# Shaping a nanobody against thiamine-phosphate synthase

The target is bacterial thiamine-phosphate synthase, an enzyme of vitamin B1 biosynthesis. The site combines loops, helices and a bit of strand, mixing nonpolar and charged side chains.

Target sequence: MSLHPFPYQLYLVISEADCMGRNFVKVAEQAILGGVDVIQLREKNSSTDSFLTKALQLIELTEKYSIPLIINDHVEVAEKINAAGIHVGNSDAAPTYLRQQTHLSKKIIGYSIEYLSQLDNEQTAVSDYLGISPVFSTDTKTDTVTEWGLEGIKTIRQLTDKPLVAIGHIHSGNAKEVINAGADCIAVVSAICGAPDPQKAAYQLKNEILK

Starting binder, a 126-residue nanobody: EVQLLESGGGLVQAGDSLRLSCAASGRTSSIYTMGWFRQAPGKEREFVAAINWFPDYTYYADSVKGRFTISRDNAKNTVYLQMNSLKPEDTAIYYCAAKTRSERLPISSPESWSYWGQGTQVTVSS

Every structure and shift in binding here comes from computation, not experiment. Numbering runs sequentially along each chain, with no antibody scheme. All swaps are in the binder, whose recognition loops are CDR1, CDR2 and CDR3. Each trial is compared with the parent, the best design so far, and only improvements carry forward.

## p.Arg104Thr and p.Leu105Trp

In CDR3, Arg104 grazes target Ile32, Leu33, Gly35 and Tyr65, and Leu105 grazes that same tyrosine. Would these swaps leave binding unaffected?

No, predicted binding drops sharply, and no reliable pose emerges. Threonine may be too short, or tryptophan too bulky.

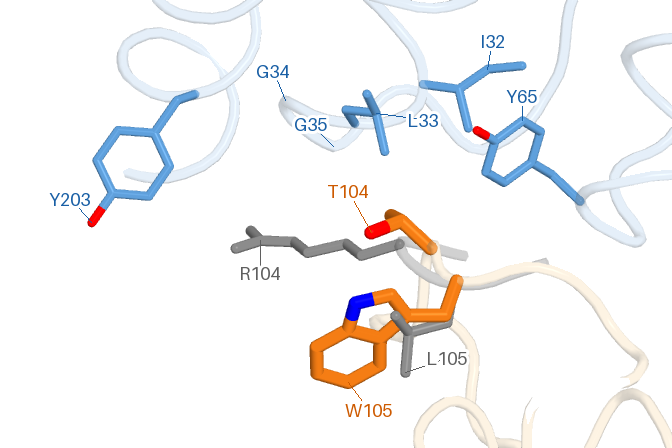
p.Arg104Thr and p.Leu105Trp, old side chains gray and new ones orange, with target Ile32, Leu33 and Tyr65 in blue. In every panel, a dashed line is a polar contact in that particular model; the discussion ignores those that don't recur across predictions.

## p.Phe54Trp and p.Pro106Ile

Phe54 in CDR2 lies against target His4, Pro5, Phe6, Pro7 and Ile108, while Pro106 in CDR3 meets target Lys64 and Tyr65. Is this variant a gain, a loss or neutral?

It is a predicted loss, with uncertain placement. Removing proline may loosen CDR3, though neither swap is tested alone.

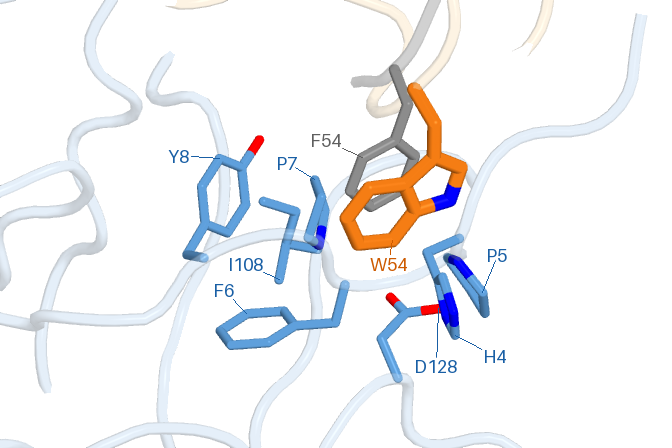
p.Phe54Trp with target His4, Pro7 and Ile108.

## p.Tyr57Met and p.Lys99Leu

Tyr57 in CDR2 hydrogen-bonds to target Glu63 and the Asn82 backbone. Lys99 in CDR3 brushes target Ser66. Would these swaps make binding worse or better?

Much worse, by prediction, and the binder has no clear placement. Methionine lacks tyrosine's ring and hydroxyl, which may explain the loss.

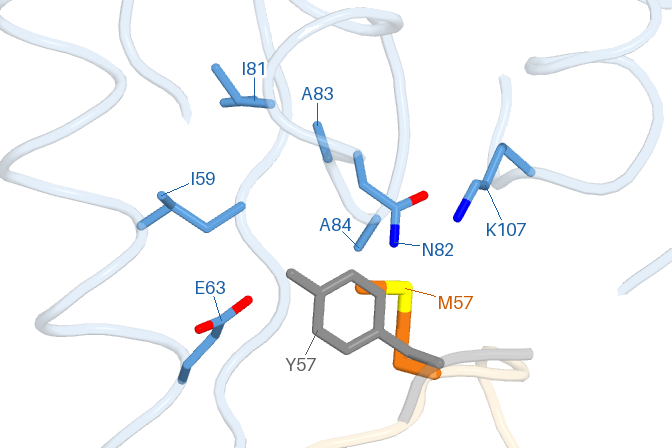
p.Tyr57Met with target Glu63, Asn82 and Ala84.

## p.Tyr59Trp and p.Arg104Gln

Tyr59 in CDR2 rests on target Glu63 and Ser66, and binder Arg104 skims the surface around target Leu33. What happens to target engagement?

It is expected to weaken greatly, leaving no dependable pose. The larger ring may fit poorly, or arginine's reach may matter.

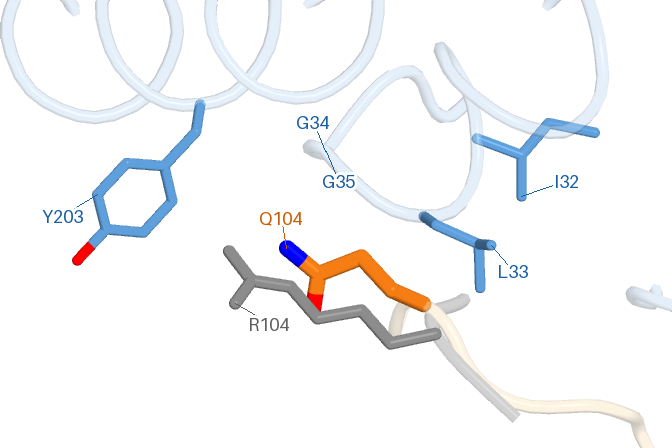
p.Arg104Gln with target Ile32, Leu33 and Gly35.

## p.Pro55Val and p.Glu103Met

Pro55 in CDR2 sits against target Ile108, while Glu103 in CDR3 has no lasting contact. Are these swaps neutral?

No, they are modelled as highly detrimental, with the pose unresolved. Valine is also nonpolar, but may not hold the loop's turn as proline does.

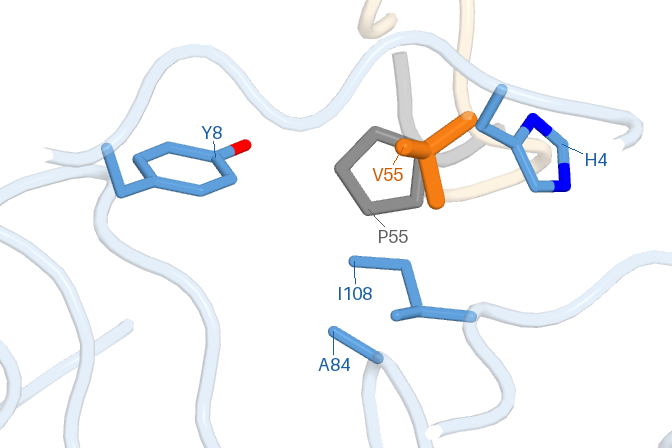
p.Pro55Val with target Ala84 and Ile108.

## p.Phe54Met and p.Lys99Arg

Binder Phe54 covers target His4 through Pro7 and Ile108, and binder Lys99 just reaches target Ser66. Does affinity stay intact?

No, computed affinity falls steeply, and no convincing complex forms. Flexible methionine may be a poor substitute for a flat ring, although arginine could contribute.

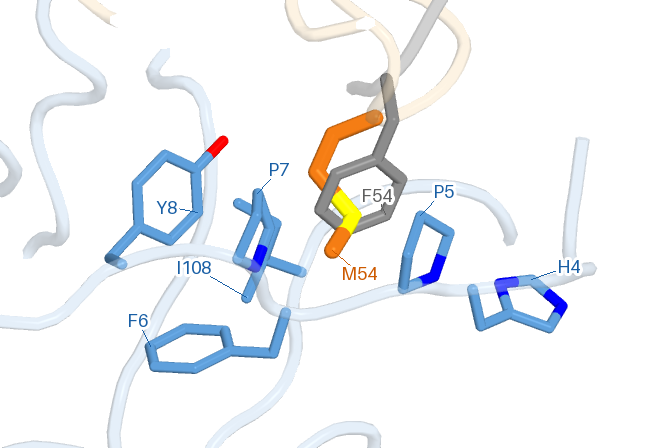
p.Phe54Met with target Pro5, Phe6 and Pro7.

## p.Tyr32Thr and p.Arg101Pro

Tyr32 in CDR1 leans on target Pro7. Arg101 in CDR3 contacts target Tyr8 and forms a salt bridge with target Asp37. Is it true that binding would be unaffected?

No, predicted binding rises greatly, and this variant becomes the parent. Neither new residue holds a steady contact, but binder Pro55 now meets target Pro68, and binder Arg104 packs against target Leu33 and hydrogen-bonds to the target's Val36 backbone. Smaller side chains or a stiffer CDR3 may let the binder settle better.

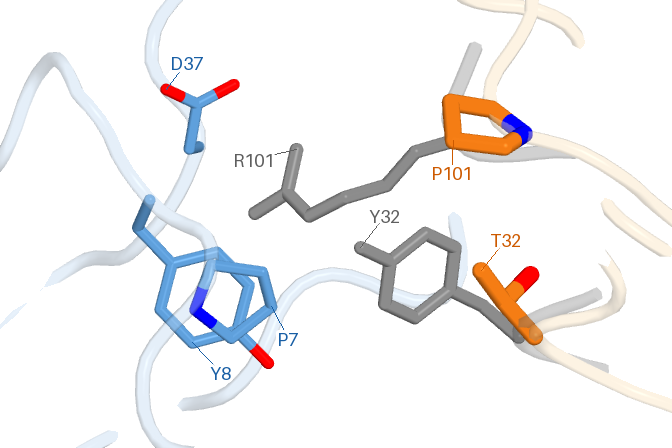
p.Arg101Pro and p.Tyr32Thr with target Pro7, Tyr8 and Asp37.

## p.Ser29Trp and p.Leu105Glu

Ser29 in CDR1 has no regular target partner, and binder Leu105 lightly touches target Tyr65. Do these swaps count as gain, loss or neutral?

They give a large predicted loss and no trustworthy pose. Added bulk or charge could be responsible, but such sparse contacts cannot say.

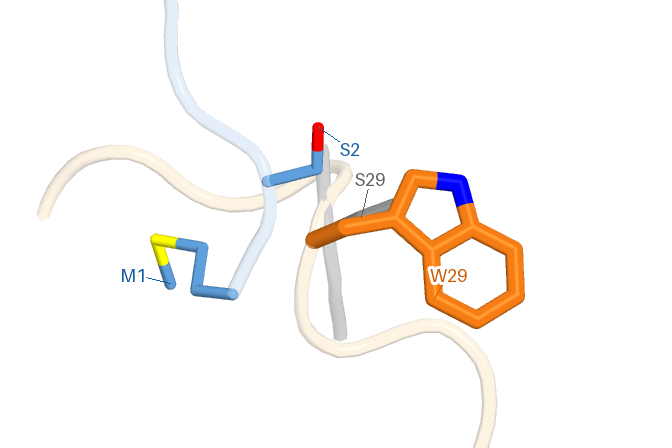
p.Ser29Trp laid onto the parent's pose, with target Met1 and Ser2.

## p.Phe54Met and p.Tyr59Trp

Binder Phe54 now lies along target Pro5 through Tyr8 and Ile108, while binder Tyr59 meets target Glu63 and Ser66. Hypothetically, would this variant bind worse or better?

Far worse, as modelled, with no settled placement. Both swaps also appear in earlier losses, suggesting that the existing rings fit better.

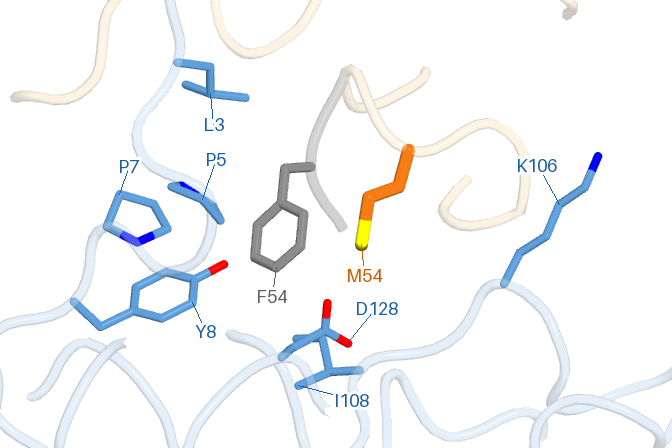
p.Phe54Met laid onto the parent's pose, with target Pro5, Pro7 and Tyr8.

## p.Thr33Gln and p.Asp56Glu

Thr33 in CDR1 makes no stable contact, and Asp56 in CDR2 grazes target Lys106 and Lys107. What is the consequence for engagement?

Predicted engagement weakens. Binder Gln33 brushes target Ser66, while Glu56 holds no contact. Binder Pro55 gains target His4, but Phe54 leaves target Phe6, Pro7 and Tyr8. The longer side chains may nudge CDR2 out of position.

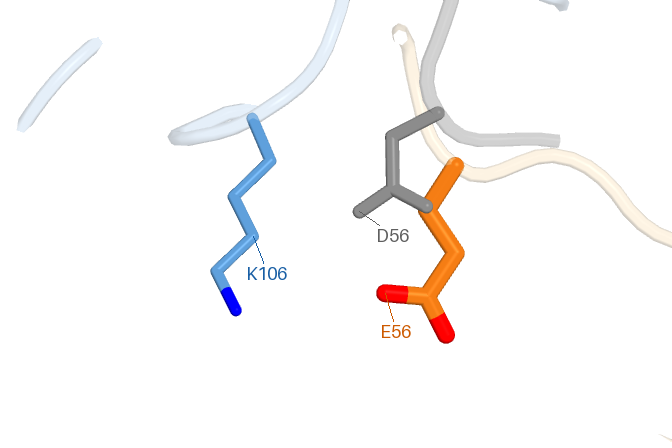
p.Asp56Glu with target Lys106.

## p.Tyr57Asp and p.Arg104Thr

Binder Tyr57 hydrogen-bonds to target Glu63 and Asn82. Binder Arg104 now bonds to the target's Gly35 and Val36 backbone and pairs with its Asp37, though near its like-charged Lys206. Is this change neutral?

No, it is computed to be detrimental, and the pose shifts. Asp57 forms a salt bridge with target Lys107 and Thr104 bonds to the target's Ile32 backbone, but binder Phe54 loses target Phe6 through Tyr8. The new contacts apparently fail to repay those lost.

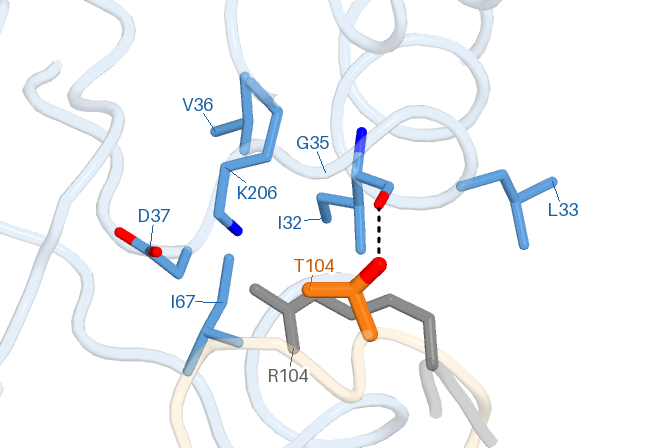
p.Arg104Thr with target Ile32, Gly35 and Asp37.

## p.Ser29Phe and p.Asp56Glu

Binder Ser29 lacks a steady partner, and binder Asp56 skims target Lys106 and Lys107. Do these swaps preserve affinity?

No, expected affinity plunges, and placement is uncertain. This second loss with Glu56 hints that keeping the charge is not enough, though the added ring may also hurt.

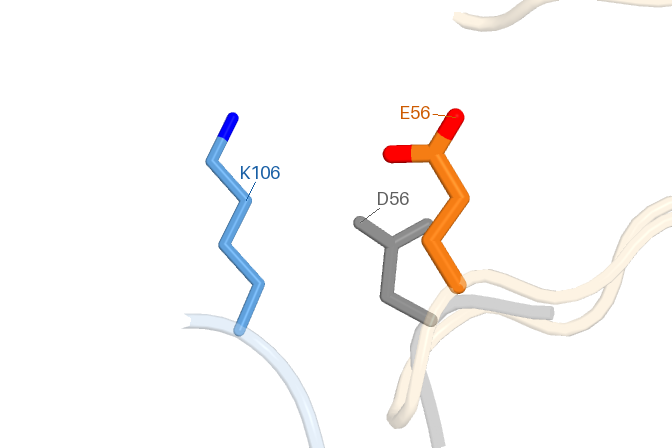
p.Asp56Glu with target Lys106.

## p.Arg104Ser and p.Leu105Asn

Besides its polar bonds, binder Arg104 presses on target Ile32, Leu33 and Ile67. Binder Leu105 grazes target Tyr65. Would binding be unchanged?

No, predicted binding drops heavily. Both new residues make only glancing contact, the pose moves, and binder Phe54 trades target Pro5 through Pro7 for Asp128. Serine probably cannot span the surface that arginine covers.

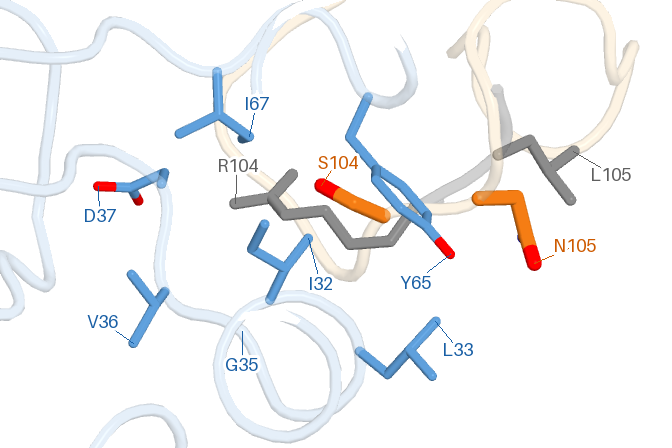
p.Arg104Ser and p.Leu105Asn with target Ile32, Asp37 and Tyr65.

## p.Asp56Pro and p.Ser108Thr

Binder Asp56 just reaches target Lys106 and Lys107, while Ser108 in CDR3 has no consistent contact. Is the result a gain, a loss or neutral?

It is a large computed loss, without a reliable pose. A second consecutive proline may distort CDR2.

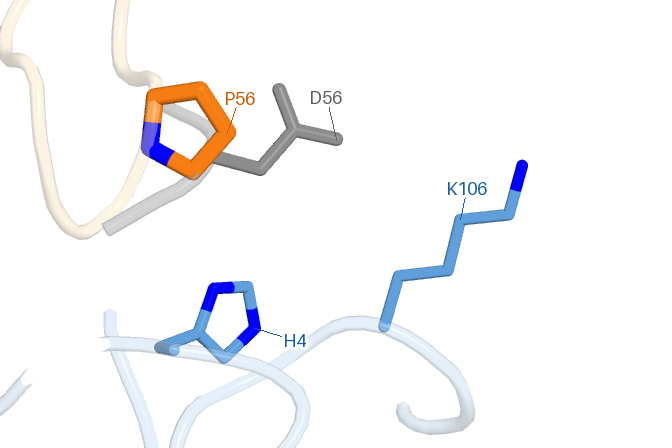
p.Asp56Pro with target His4 and Lys106.

## p.Trp53Met and p.Phe54Trp

In CDR2, Trp53 has no lasting target contact, and Phe54 rests on target Pro5 through Tyr8 and Ile108. Would these swaps worsen or improve binding?

Predicted binding improves greatly, making this the parent. Trp54 lies against target His4, Lys106 and Lys107 and hydrogen-bonds to target Asp128, while Met53 holds no steady contact. Binder Pro55 gains target Ala84 and Lys107, and binder Asp56 gains a backbone bond with target Lys106, although Pro55 and Arg104 shed some earlier contacts.

Tryptophan's ring can donate a hydrogen bond, which may help. Yet it lost earlier alongside p.Pro106Ile in another parent, so any benefit may depend on its neighbours.

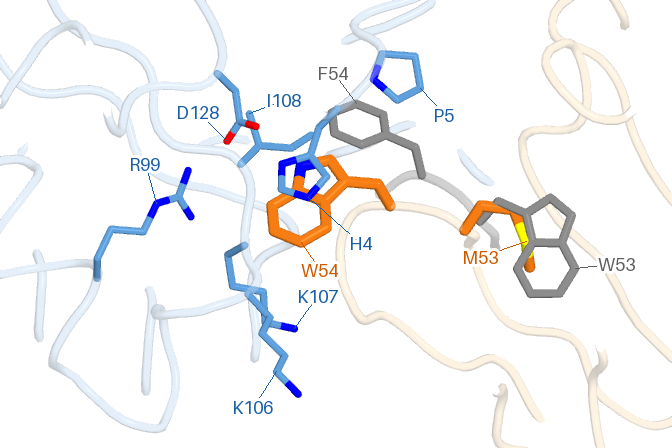
p.Phe54Trp and p.Trp53Met with target His4, Lys106, Lys107 and Asp128.

## p.Tyr57Trp and p.Pro106Asn

Binder Tyr57 bonds to target Glu63 and lies along target Asn82 through Ala84. Binder Pro106 meets target Lys64 and Tyr65. What should happen to engagement?

It is predicted to become much weaker, with no clear pose. Tryptophan may miss tyrosine's hydrogen bonds, and asparagine may slacken CDR3.

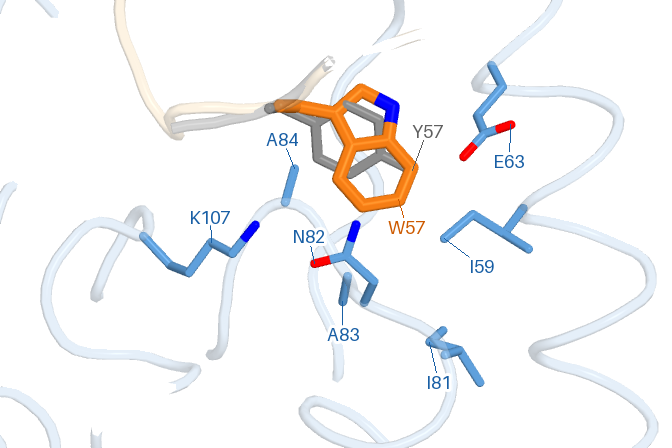
p.Tyr57Trp laid onto the parent's pose, with target Glu63, Asn82 and Ala84.

## p.Asp56Gly and p.Tyr59Trp

Binder Asp56 bonds through its backbone to target Lys106 and Lys107, and binder Tyr59 rests on target Glu63 and Ser66. Is this pair neutral for binding?

No, it is modelled as very harmful, and the complex is unresolved. Glycine may loosen the turn, while Trp59 accompanies a loss each time it appears.

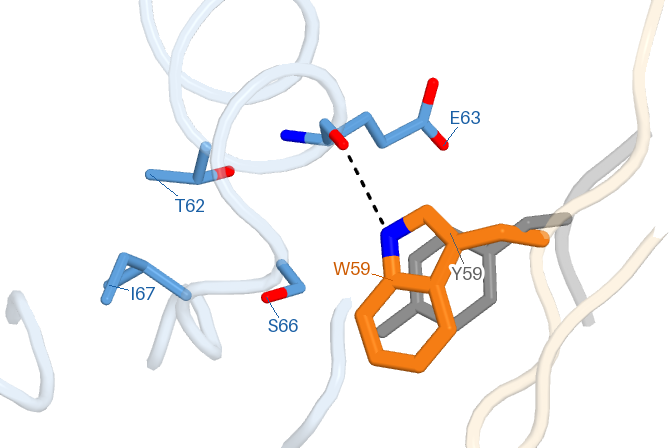
p.Tyr59Trp with target Glu63 and Ser66.

## The design and its interface

The best design carries p.Tyr32Thr, p.Trp53Met, p.Phe54Trp and p.Arg101Pro, and is predicted to bind far better than the start, with a confidently modelled interface.

Final sequence: EVQLLESGGGLVQAGDSLRLSCAASGRTSSITTMGWFRQAPGKEREFVAAINMWPDYTYYADSVKGRFTISRDNAKNTVYLQMNSLKPEDTAIYYCAAKTPSERLPISSPESWSYWGQGTQVTVSS

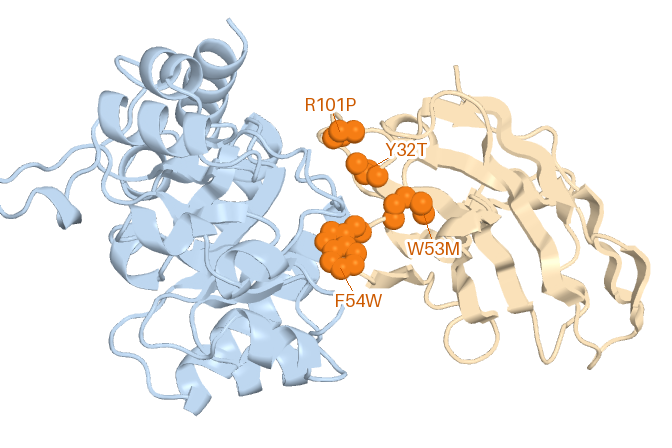
The final complex, with the target pale blue, the binder pale orange and the changed side chains as orange spheres.

The predictions favor an interface led by CDR2. Binder Trp54 offers a large ring and a hydrogen bond to target Asp128, Pro55 a compact nonpolar surface for target Ile108, and Asp56 backbone bonds to target Lys106 and Lys107. Tyrosine is preferred at binder positions 57 and 59, around target Glu63.

In CDR3, they favor Pro101 against target Pro7, together with the small Thr32 in CDR1, and a long Arg104 along target Leu33 through Gly35. Binder Pro106 supplies a rigid ring beside target Tyr65, and binder Ile107 a backbone bond to target Lys64.

They disfavor shortening binder Arg104, putting methionine at 54, adding bulk at 29, or replacing Pro55, Asp56, Tyr57, Tyr59, Leu105 or Pro106. Because every swap comes paired with another, each single-position preference remains an inference.